# Substitutions in an antibody Fv against the cell division protein BolA

The target was BolA, a small bacterial protein associated with cell shape and stress responses. The binder was an antibody Fv, a heavy-chain variable domain (HC) paired with a light-chain one (LC). Every structure and every binding outcome described here was computed; none was measured at the bench.

Target sequence: MDAATVEALLQADLADCEFVVNGEGANYDITVVGDVFEGLRPVQRQQRVYAALSDTIASGDIHAVNIRTYTRAQWQQQSQG

Starting design: VH: EVQLVESGGGLVQPGGSLRLSCAASEFTISNYKMSWVRQAPGKGLEWVSVILTSGLTYYADSVKGRFTISRDNSKNTLYLQMNSLRAEDTGVYYCARNDIFYLDYWGQGTLVTVSS VL: DIQMTQSPSSLSASVGDRVTITCQASQDKSLLVNWYQQKPGKAPKLLIFDTSPLHTGVPSRFSASGSGTDFTFTISSLQPEDIATYYCHQNDSKSSTFGQGTRLEIK

Predicted complex (target, then binder):
């Protein structure tokens, strides 16, 4: 699997989010920024991103994923330092 | 310091093609989104296209099907292949480094003139 | 697509004046709005990103804020070198939109 295909799956399931997807093969580093994460605890945020990739994880095409999630407000706060 | 240098602009007839290049230095282009933005003479800025870190691409409706953004990571170079050019494609074409939500570094631009 | 409507289209002010430019988005999508300065014959330069932070090296007389659909850019005390056209910008991967620009001149 390649990073473009991984991001296309994320884009299809997580509307109105922005992504940084790095990696190749079965291992990926994913950053997601979007307001879908409002009100979600850290575990719930992880689960929401995994849901977009569930078929590819179950098939073994994706093995390891490192996920960071932000709302747009959290991203802005990070930018302000 | 981060630098972006565009080249490949010129005069071309309607229906013609050009390939623009943007050579990047002091950063690795595959670690960033990279964008093309154009400006017609005397007019404002118009987004053209983006290539994401993943390699996914998106285009403005006005160029979809005619323009192709690509990159060669081994040469640290961004490209814009422009086909079926029209008079309204005339302008200065900038490449820019795209850091998720903003364009932090811009090249100085290359002029494309589409005229019969 | 999100439209960004910038006002005024042009503005004339004296050195030392407080200058305000506004930008209105067609939809409230929790936008992060950027501001660019373009001097005649030059490429645009990022001044403010993600609505309010200053980009590196940008003088503190520049500021911006906003939320929802309404965004404001301010120069607290206009300097001669601030003659330029200013653009607001929203930039999601599928949709990237600039305002039409505000040309700023010194009286």
């Amino acid at each position: 699997m390649d990073a473009a295909t991984v991001e296309a799956l994320l884009q299809a399931d997580l509307a109105d989010c922005e992504f940084v997807v790095n990696g190749e093969g079965a291992n990926y580093d994913i950053t997601v920024v979007g307001d879908v994460f409002e009100g979600l605890r850290p575990v719930q945020r992880q689960q929401r991103v995994y849901a977009a990739l569930s078929d590819t994880i179950a098939s073994g095409d994706i093995h390891a994923v490192n996920i960071r999630t932000y709302t747009r407000a959290q991203w802005q706060q990070q930018s302000q330092g | 310091e981060v630098q972006l240098v565009e080249s490949g602009g010129g005069l071309v007839q309607p229906g013609g093609s050009l390939r623009l290049s943007c050579a990047a230095s002091e950063f690795t282009i595959s670690n960033y989104k990279m964008s093309w933005v154009r400006q017609a003479p005397g007019k404002g800025l118009e987004w053209v296209s983006v290539i994401l870190t993943s390699g996914l691409t998106y285009y403005a409706d006005s160029v979809k099907g005619r323009f192709t953004i690509s990159r060669d990571n081994s040469k640290n170079t961004l490209y814009l292949q422009m086909n079926s050019l029209r008079a309204e494609d005339t302008g200065v074409y900038y490449c820019a480094r795209n850091d998720i939500f903003y364009l932090d570094y811009w090249g100085q631009g290359t002029l494309v003139t589409v005229s019969s | 697509d999100i439209q960004m409507t910038q006002s005024p289209s042009s503005l004339s002010a004296s050195v030392g004046d407080r200058v305000t430019i506004t930008c209105q988005a067609s939809q409230d999508k929790s936008l992060l709005v950027n501001w660019y300065q373009q001097k005649p014959g030059k490429a645009p330069k990022l001044l403010i990103f993600d609505t309010s932070p200053l980009h590196t090296g940008v003088p503190s007389r520049f500021s911006a804020s906003g939320s929802g659909t309404d965004f404001t850019f301010t120069i607290s005390s206009l300097q001669p070198e601030d003659i330029a056209t200013y653009y607001c910008h929203q930039n999601d991967s599928k949709s990237s939109t600039f305002g039409q620009g505000t040309r700023l001149e010194i009286k």

Residues were numbered sequentially along each chain as shown, not by an antibody scheme. HC or LC marks a binder residue.

In the starting model, the heavy chain lay across the target's first helix and a neighbouring strand. HC Ser54 hydrogen-bonded to Glu7 and, backbone to backbone, to Ala4, while HC Leu56 rested on Ala4, Glu7 and Ala8. HC Lys33 formed a salt bridge with Glu18, and the HC Thr53 side chain reached the backbone of Val21. From the third heavy-chain loop, HC Ile100 touched Val20 and Trp75, and HC Phe101 met Glu18, Val33, Arg72 and Trp75. The light chain covered the target's last helix, mainly Gln76, Ser79 and Gln80, with further polar contacts to Asp16, Glu18 and Asp35.

Each round below tested a change on the best design so far, called the baseline.

## Round 1: LC Asp92→Leu

Upon LC Asp92→Leu, the complex with the target was predicted to form about as readily, and the baseline stayed as it was. LC Asp92, in the third light-chain loop, made a salt bridge with the target's Arg72 but also sat close to Glu18, which carries the same negative charge. Leucine kept only a contact with Glu18. Relief from repulsion and loss of the salt bridge may have cancelled out.

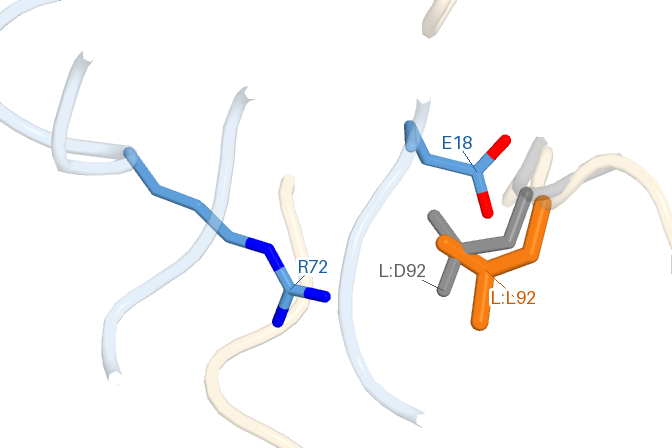
Close-up of LC Asp92→Leu, with the old side chain in gray, the new one in orange and the target's Glu18 and Arg72 in blue. Only one of the repeated predictions is pictured each time, with dashes for its possible hydrogen bonds; some don't hold up in repeat predictions, and the text doesn't count them.

## Round 2: LC Ser30→Lys

LC Ser30→Lys rendered the binder less potent, by prediction, at binding the target, and it was not kept. In the first light-chain loop, LC Ser30 had hydrogen-bonded to the target's Asp35. Lysine formed salt bridges with Asp35 and Glu38, and its backbone bonded to Arg72. Elsewhere, however, LC Leu32 lost its contact with Gln76 and LC Ser52 its hydrogen bond to Gln80. The longer side chain may have gained its charge pairs at the expense of these neighbours.

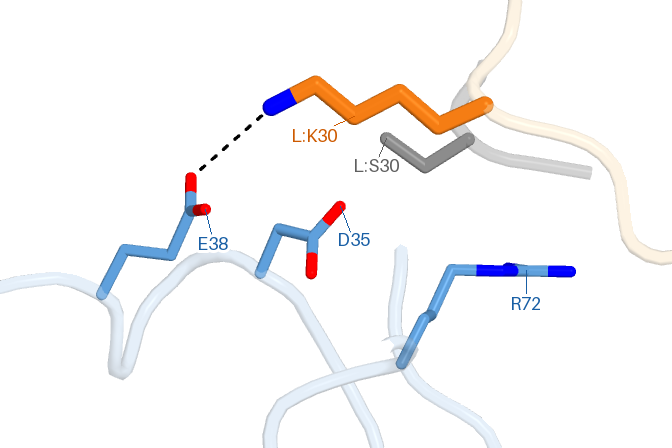
Close-up of LC Ser30→Lys, with the target's Asp35, Glu38 and Arg72.

## Round 3: HC Phe101→Thr

On the matter of HC Phe101→Thr, predicted binding suffered badly, and the baseline was retained. HC Phe101, in the third heavy-chain loop, had rested against the target's Glu18, Val33, Arg72 and Trp75. Threonine could not be placed with confidence in the model. The likely reason is size: threonine is much smaller and has no aromatic ring to cover the same surface.

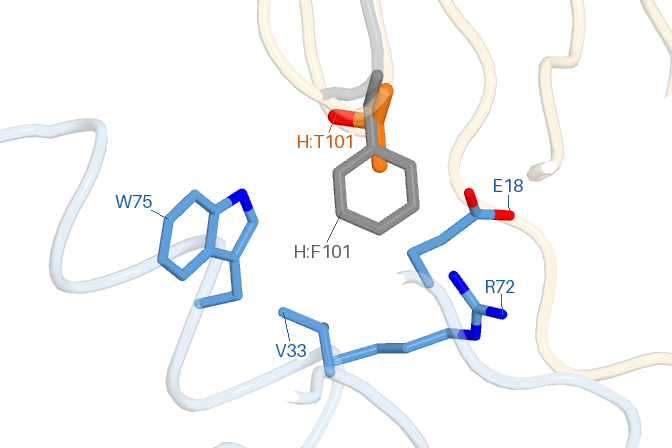
Close-up of HC Phe101→Thr, with the target's Glu18, Val33, Arg72 and Trp75.

## Round 4: LC Pro53→Gly

LC Pro53→Gly appeared, in the predictions, to improve binding to the target, and the variant became the new baseline. In the second light-chain loop, LC Pro53 had touched the target's Ser79 and Gln80. Glycine gave up that side-chain contact, but its backbone hydrogen-bonded to Gln80, as did the backbones of LC Phe49 and LC Asp50. Proline has no backbone N–H to offer and glycine has no side chain in the way, so a closer backbone approach is a plausible cause.

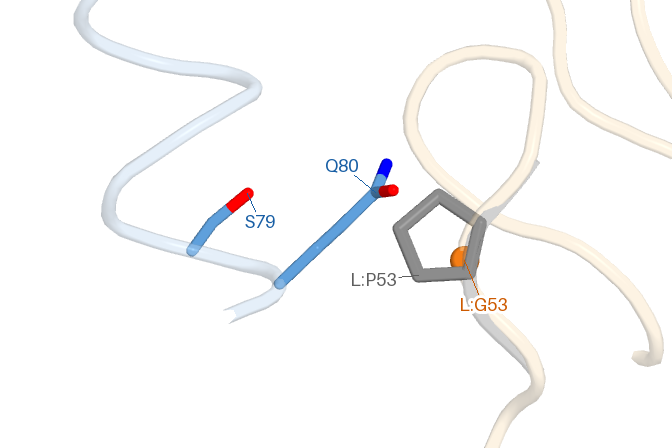
Close-up of LC Pro53→Gly, with the target's Ser79 and Gln80.

## Round 5: HC Ile100→Leu + LC Ser52→Ile

The binder with HC Ile100→Leu + LC Ser52→Ile was a weaker predicted hit than the baseline, which was left unchanged. HC Leu100 stayed on the target's Trp75 but exchanged Val20 for Glu18. LC Ser52 had hydrogen-bonded to Gln76 and Gln80; isoleucine, which cannot do so through its side chain, merely rested on Gln80. The backbone bonds of LC Phe49 and LC Asp50 to Gln80 also disappeared. The losses clustered around the light-chain change, but the pair was tested together and neither substitution could be blamed alone.

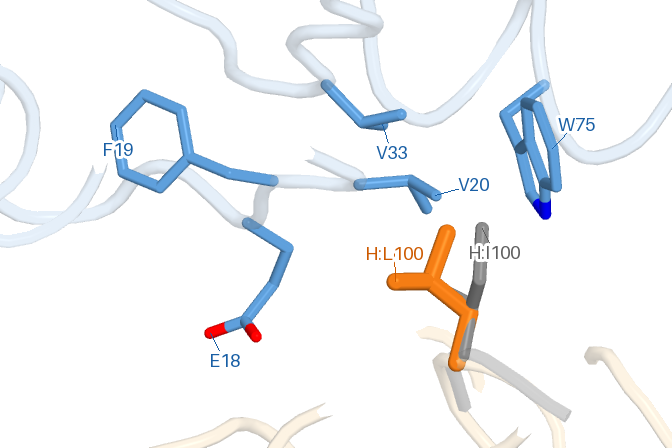
Close-up of HC Ile100→Leu, with the target's Glu18, Phe19, Val20, Val33 and Trp75.

## Round 6: HC Leu56→His

Against the baseline, the HC Leu56→His variant lost on predicted affinity and was set aside. HC Leu56, in the second heavy-chain loop, had lain against the target's Ala4, Glu7 and Ala8. Histidine kept the first two contacts and gained a hydrogen bond to the backbone of Ala4, but left Ala8. Farther off, the salt bridge between LC Lys29 and Asp16 was lost. A polar ring is probably a poorer partner than leucine for a patch containing two alanines.

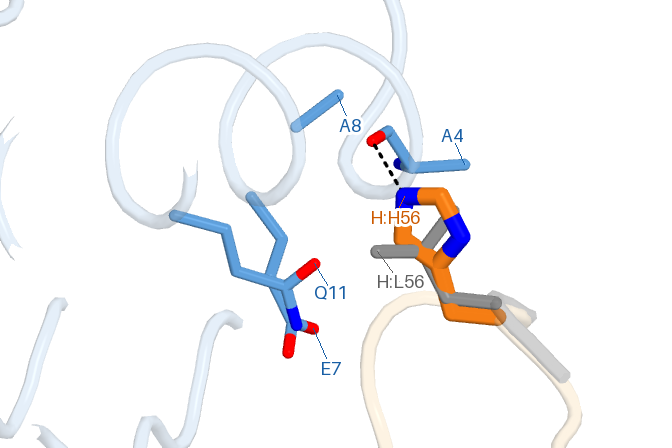
Close-up of HC Leu56→His, with the target's Ala4, Glu7, Ala8 and Gln11.

## Round 7: HC Thr53→Glu + HC Asp99→Asn

Upon HC Thr53→Glu + HC Asp99→Asn, the complex with the target was predicted to form more readily, and both substitutions were carried forward. HC Thr53 had by then made only slight contact with the target's Val20, Val21 and Asn22, whereas glutamate lay against Val20. HC residue 99 had no steady target contact before or after. HC Lys33 gave up its salt bridge with Glu18 for a hydrogen bond to the backbone of Phe19. The longer side chain at HC 53 may have helped, but this round could not separate the two changes.

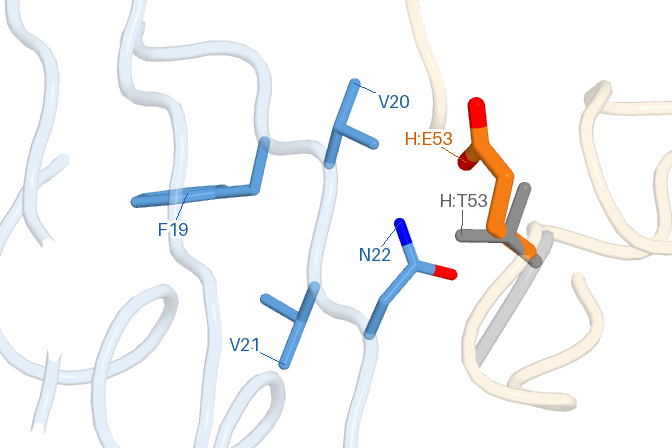
Close-up of HC Thr53→Glu, with the target's Phe19, Val20, Val21 and Asn22.

## Round 8: HC Ser54→Arg + LC Thr51→Ser

HC Ser54→Arg + LC Thr51→Ser rendered the binder far less potent, by prediction, at binding the target, and the baseline stood. HC Ser54 had contacted the target's Ala3, hydrogen-bonded to Glu7 and shared a backbone bond with Ala4. Arginine reached Asn22 and the backbone of Val21 instead, losing the bonds to Glu7 and Ala4. LC residue 51 made only marginal contact with Gln76 in either form. Arginine's bulk may have disturbed a close fit, although the paired design leaves some doubt.

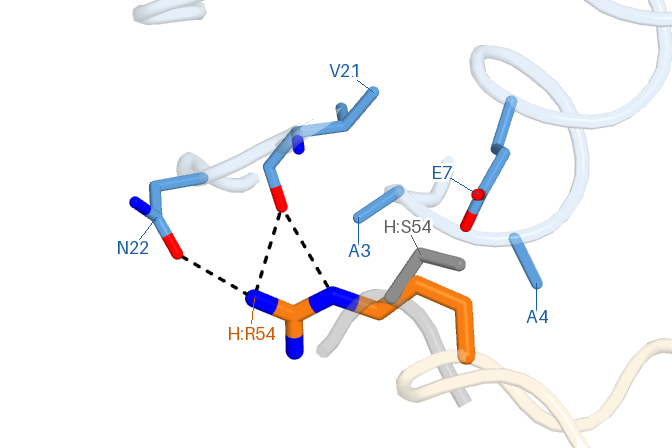
Close-up of HC Ser54→Arg, with the target's Ala3, Ala4, Glu7, Val21 and Asn22.

## Round 9: HC Tyr58→Ser + HC Phe101→Tyr

On the matter of HC Tyr58→Ser + HC Phe101→Tyr, predicted binding suffered severely, and neither change was kept. HC Tyr58 had hydrogen-bonded to the target's Gln11, and HC Phe101 had covered Glu18, Val33, Arg72 and Trp75. Neither replacement could be placed confidently. Serine is much shorter than tyrosine, while tyrosine adds a polar hydroxyl to the phenylalanine ring; either could have done the harm, and the round did not show which.

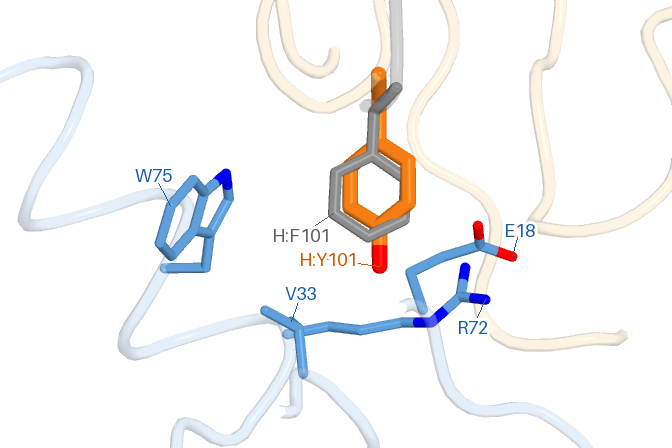
Close-up of HC Phe101→Tyr, with the variant laid onto the earlier design's pose and the target's Glu18, Val33, Arg72 and Trp75 drawn.

## Round 10: LC Lys29→Gln

LC Lys29→Gln appeared, in the predictions, to impair binding to the target, so the baseline kept its lysine. In the first light-chain loop, LC Lys29 had formed a salt bridge with the target's Asp16. Glutamine found no steady partner there. It is polar but uncharged, so loss of the charge attraction is the simplest explanation.

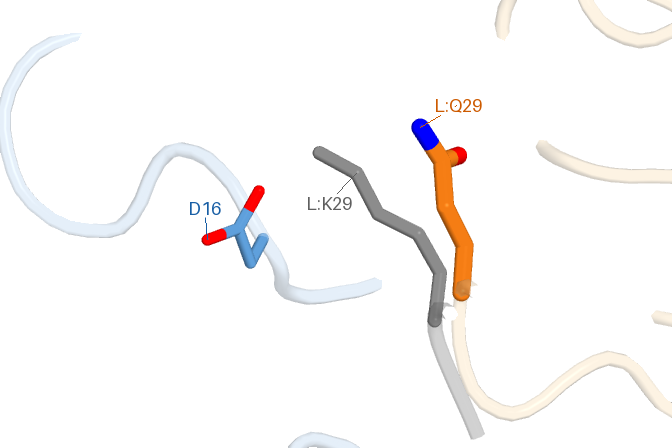
Close-up of LC Lys29→Gln, with the target's Asp16.

## Round 11: HC Ile100→Leu

The binder with HC Ile100→Leu was a predicted hit comparable to the baseline, which remained in place. This was the heavy-chain half of Round 5, now tested alone. HC Ile100 had touched the target's Glu18, Val20 and Trp75; leucine kept the first and last, and LC Ser52 regained a hydrogen bond to Gln80. The two side chains are equally greasy and similar in size, which probably explains the small effect.

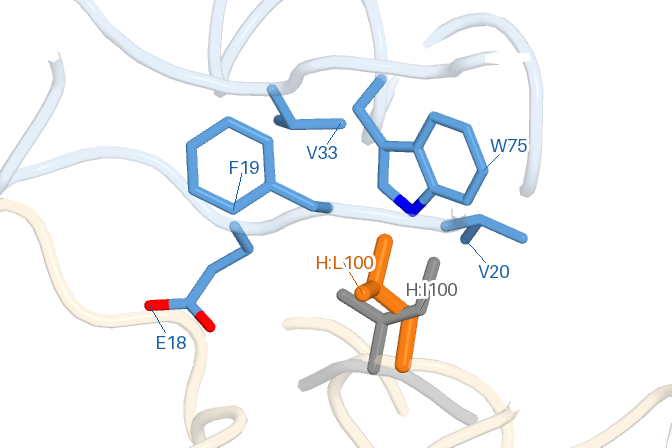
Close-up of HC Ile100→Leu, with the target's Glu18, Phe19, Val20, Val33 and Trp75.

## Round 12: LC Ser52→Tyr

Against the baseline, the LC Ser52→Tyr variant lost heavily on predicted affinity and was dropped. LC Ser52 had made only light contact with the target's Gln76 and Gln80. Tyrosine touched both more fully and hydrogen-bonded to Gln76, so the listed contacts do not explain the fall. One possibility is that so large a ring strained the close approach of the second light-chain loop.

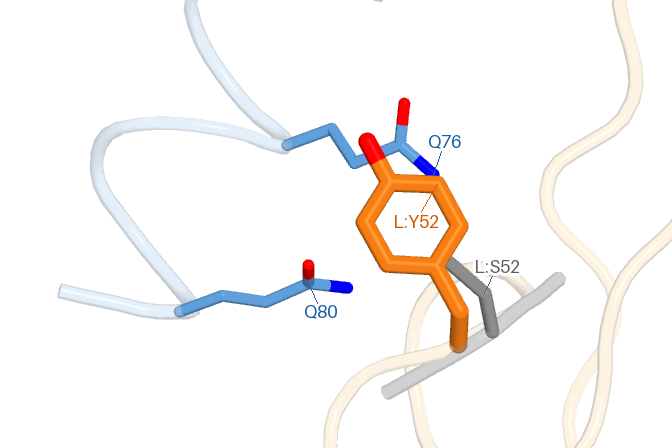
Close-up of LC Ser52→Tyr, with the target's Gln76 and Gln80.

## Round 13: HC Ile100→Tyr + LC Phe49→Gly

Upon HC Ile100→Tyr + LC Phe49→Gly, the complex with the target was predicted to form much less readily, and the baseline was unchanged. HC Ile100 had rested on the target's Glu18, Val20 and Trp75, and LC Phe49, a framework residue, on Ser79 and Gln80. Neither new residue settled into a confident position. Tyrosine is bulkier than isoleucine, and glycine has no side chain to replace the phenylalanine ring, but the two effects could not be separated.

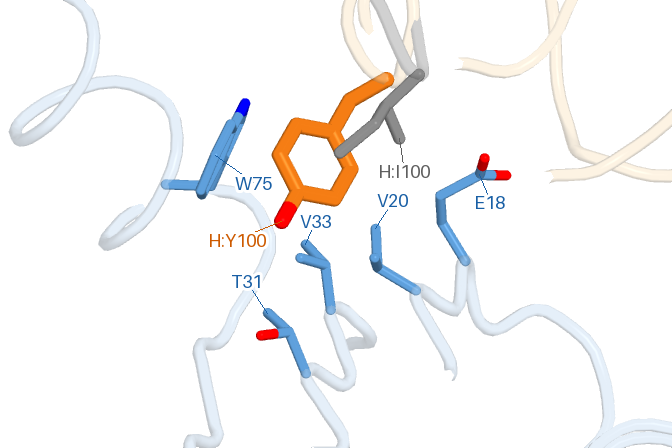
Close-up of HC Ile100→Tyr, with the target's Glu18, Val20, Thr31, Val33 and Trp75.

## Round 14: HC Phe101→Met

HC Phe101→Met rendered the binder far less potent, by prediction, at binding the target, and phenylalanine was retained. Methionine still touched the target's Glu18 and Val33 but lost Arg72 and Trp75, and HC Ile100 lost its contact with Glu18. Methionine is greasy and fairly large, so those properties alone seem insufficient here; the missing aromatic ring is the likelier cause.

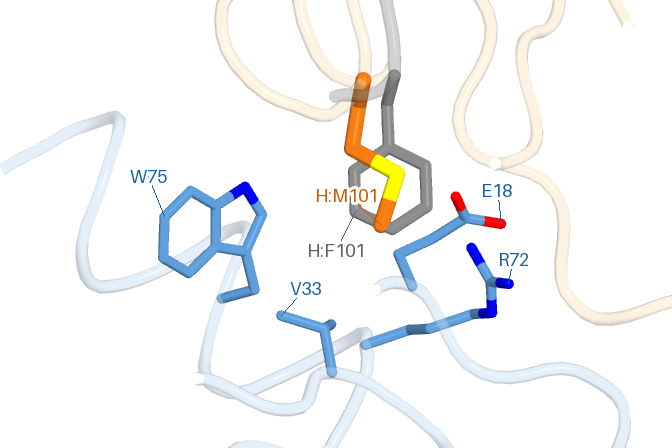
Close-up of HC Phe101→Met, with the target's Glu18, Val33, Arg72 and Trp75.

## Round 15: HC Tyr58→Trp

On the matter of HC Tyr58→Trp, predicted binding suffered, and the baseline kept its tyrosine. At the end of the second heavy-chain loop, HC Tyr58 had hydrogen-bonded to the target's Gln11, whereas tryptophan only grazed it. Tryptophan is aromatic too, but it is bulkier and lacks tyrosine's hydroxyl, which probably accounts for the lost bond.

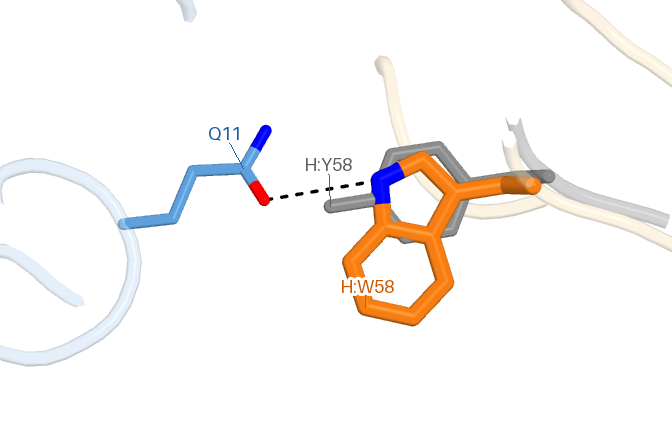
Close-up of HC Tyr58→Trp, with the target's Gln11.

## Round 16: LC Asp92→Ser

LC Asp92→Ser appeared, in the predictions, to improve binding to the target, and the variant became the new baseline. In the preceding model, LC Asp92 no longer paired with the target's Arg72 and was left near the like-charged Glu18. Serine made only faint contact with Glu18. The gain therefore probably came from removing repulsion, this time with no salt bridge to sacrifice, unlike the leucine change in Round 1.

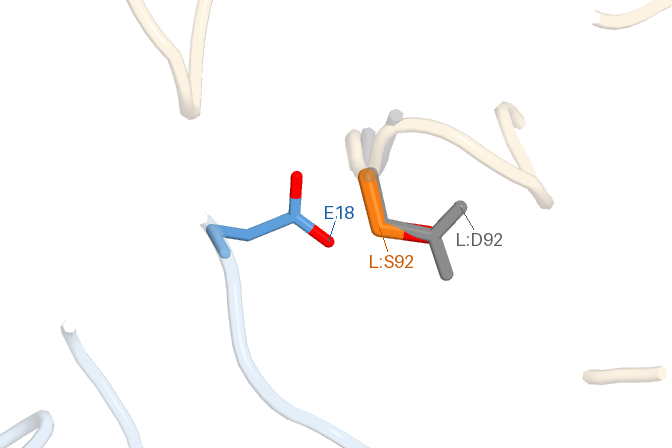
Close-up of LC Asp92→Ser, with the target's Glu18.

## Round 17: HC Glu53→Thr

The binder with HC Glu53→Thr was a weaker predicted hit than the baseline, and glutamate stayed. This restored the starting residue while keeping HC Asn99. Threonine hydrogen-bonded to the backbone of the target's Val21 but lost the contact with Val20. HC Lys33 recovered its salt bridge with Glu18, and HC Leu56 regained Ala4. These gains did not rescue the prediction; the shorter reach of threonine may matter more.

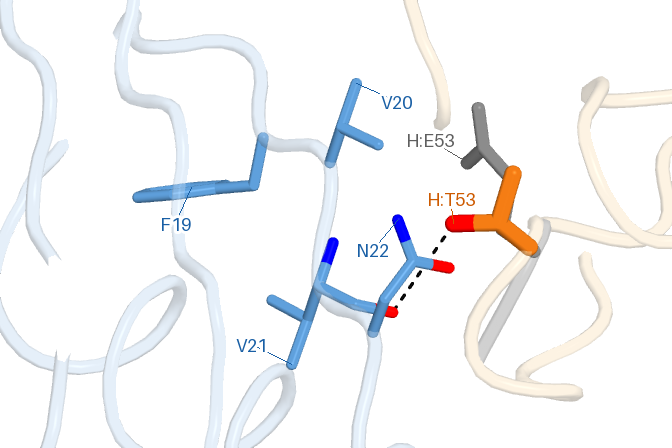
Close-up of HC Glu53→Thr, with the target's Phe19, Val20, Val21 and Asn22.

## Round 18: HC Glu53→Gly

Against the baseline, the HC Glu53→Gly variant lost on predicted affinity and was not adopted. With no side chain, glycine made no steady contact with the target, and the touch on Val20 was gone. HC Lys33 again paired with Glu18 but lost its bond to the backbone of Phe19. As with threonine, the likely cost was the loss of glutamate's longer side chain.

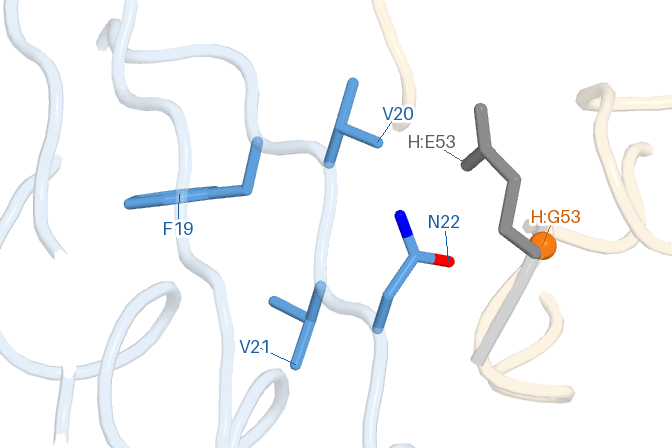
Close-up of HC Glu53→Gly, with the target's Phe19, Val20, Val21 and Asn22.

## The final design

The best design overall was the Round 16 variant, carrying LC Pro53→Gly, HC Thr53→Glu, HC Asp99→Asn and LC Asp92→Ser. It was predicted to bind far better than the starting design, with a confidently modelled interface.

Final design: VH: EVQLVESGGGLVQPGGSLRLSCAASEFTISNYKMSWVRQAPGKGLEWVSVILESGLTYYADSVKGRFTISRDNSKNTLYLQMNSLRAEDTGVYYCARNNIFYLDYWGQGTLVTVSS VL: DIQMTQSPSSLSASVGDRVTITCQASQDKSLLVNWYQQKPGKAPKLLIFDTSGLHTGVPSRFSASGSGTDFTFTISSLQPEDIATYYCHQNSSKSSTFGQGTRLEIK

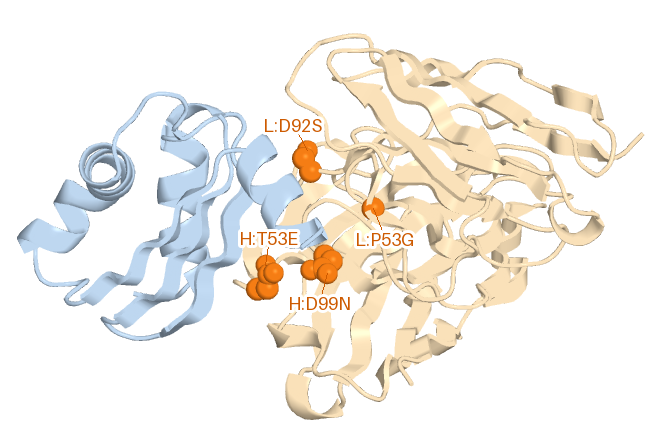
The whole final complex, with the target in pale blue, the binder in pale orange and the side chains that differ from the start as orange spheres.

## What this target wants from a binder

The predictions favored an aromatic anchor at HC 101, facing the target's Glu18, Val33 and Trp75. Threonine and methionine each failed badly there; tyrosine also failed, but only alongside another change. At HC 100, a medium-sized greasy residue suited the surface, with isoleucine and leucine nearly interchangeable. Tyrosine there remains doubtful, since it was tested only in a pair.

Against the first helix, the predictions favored leucine over histidine at HC 56 and tyrosine over tryptophan at HC 58. Small, polar serine appeared best kept at HC 54, though arginine was tested only with a second change. At HC 53, glutamate outperformed both threonine and glycine once HC Asn99 was in place; the separate value of HC Asn99 was never tested.

On the light chain, a positive charge at LC 29 was favored opposite Asp16, and serine over lysine at LC 30, even though lysine formed new salt bridges. Near the last helix, glycine at LC 53 was preferred to proline. A small residue appeared to suit LC 52: tyrosine did great harm alone, while isoleucine was tested only in a pair. At LC 92, a negative charge beside Glu18 is best avoided when it has no salt bridge to repay it, and serine was the favored replacement.

More broadly, added contacts did not guarantee a better prediction. The safer course is to preserve the aromatic anchor and the close light-chain approach, and to match charge to the target's acidic residues without crowding them.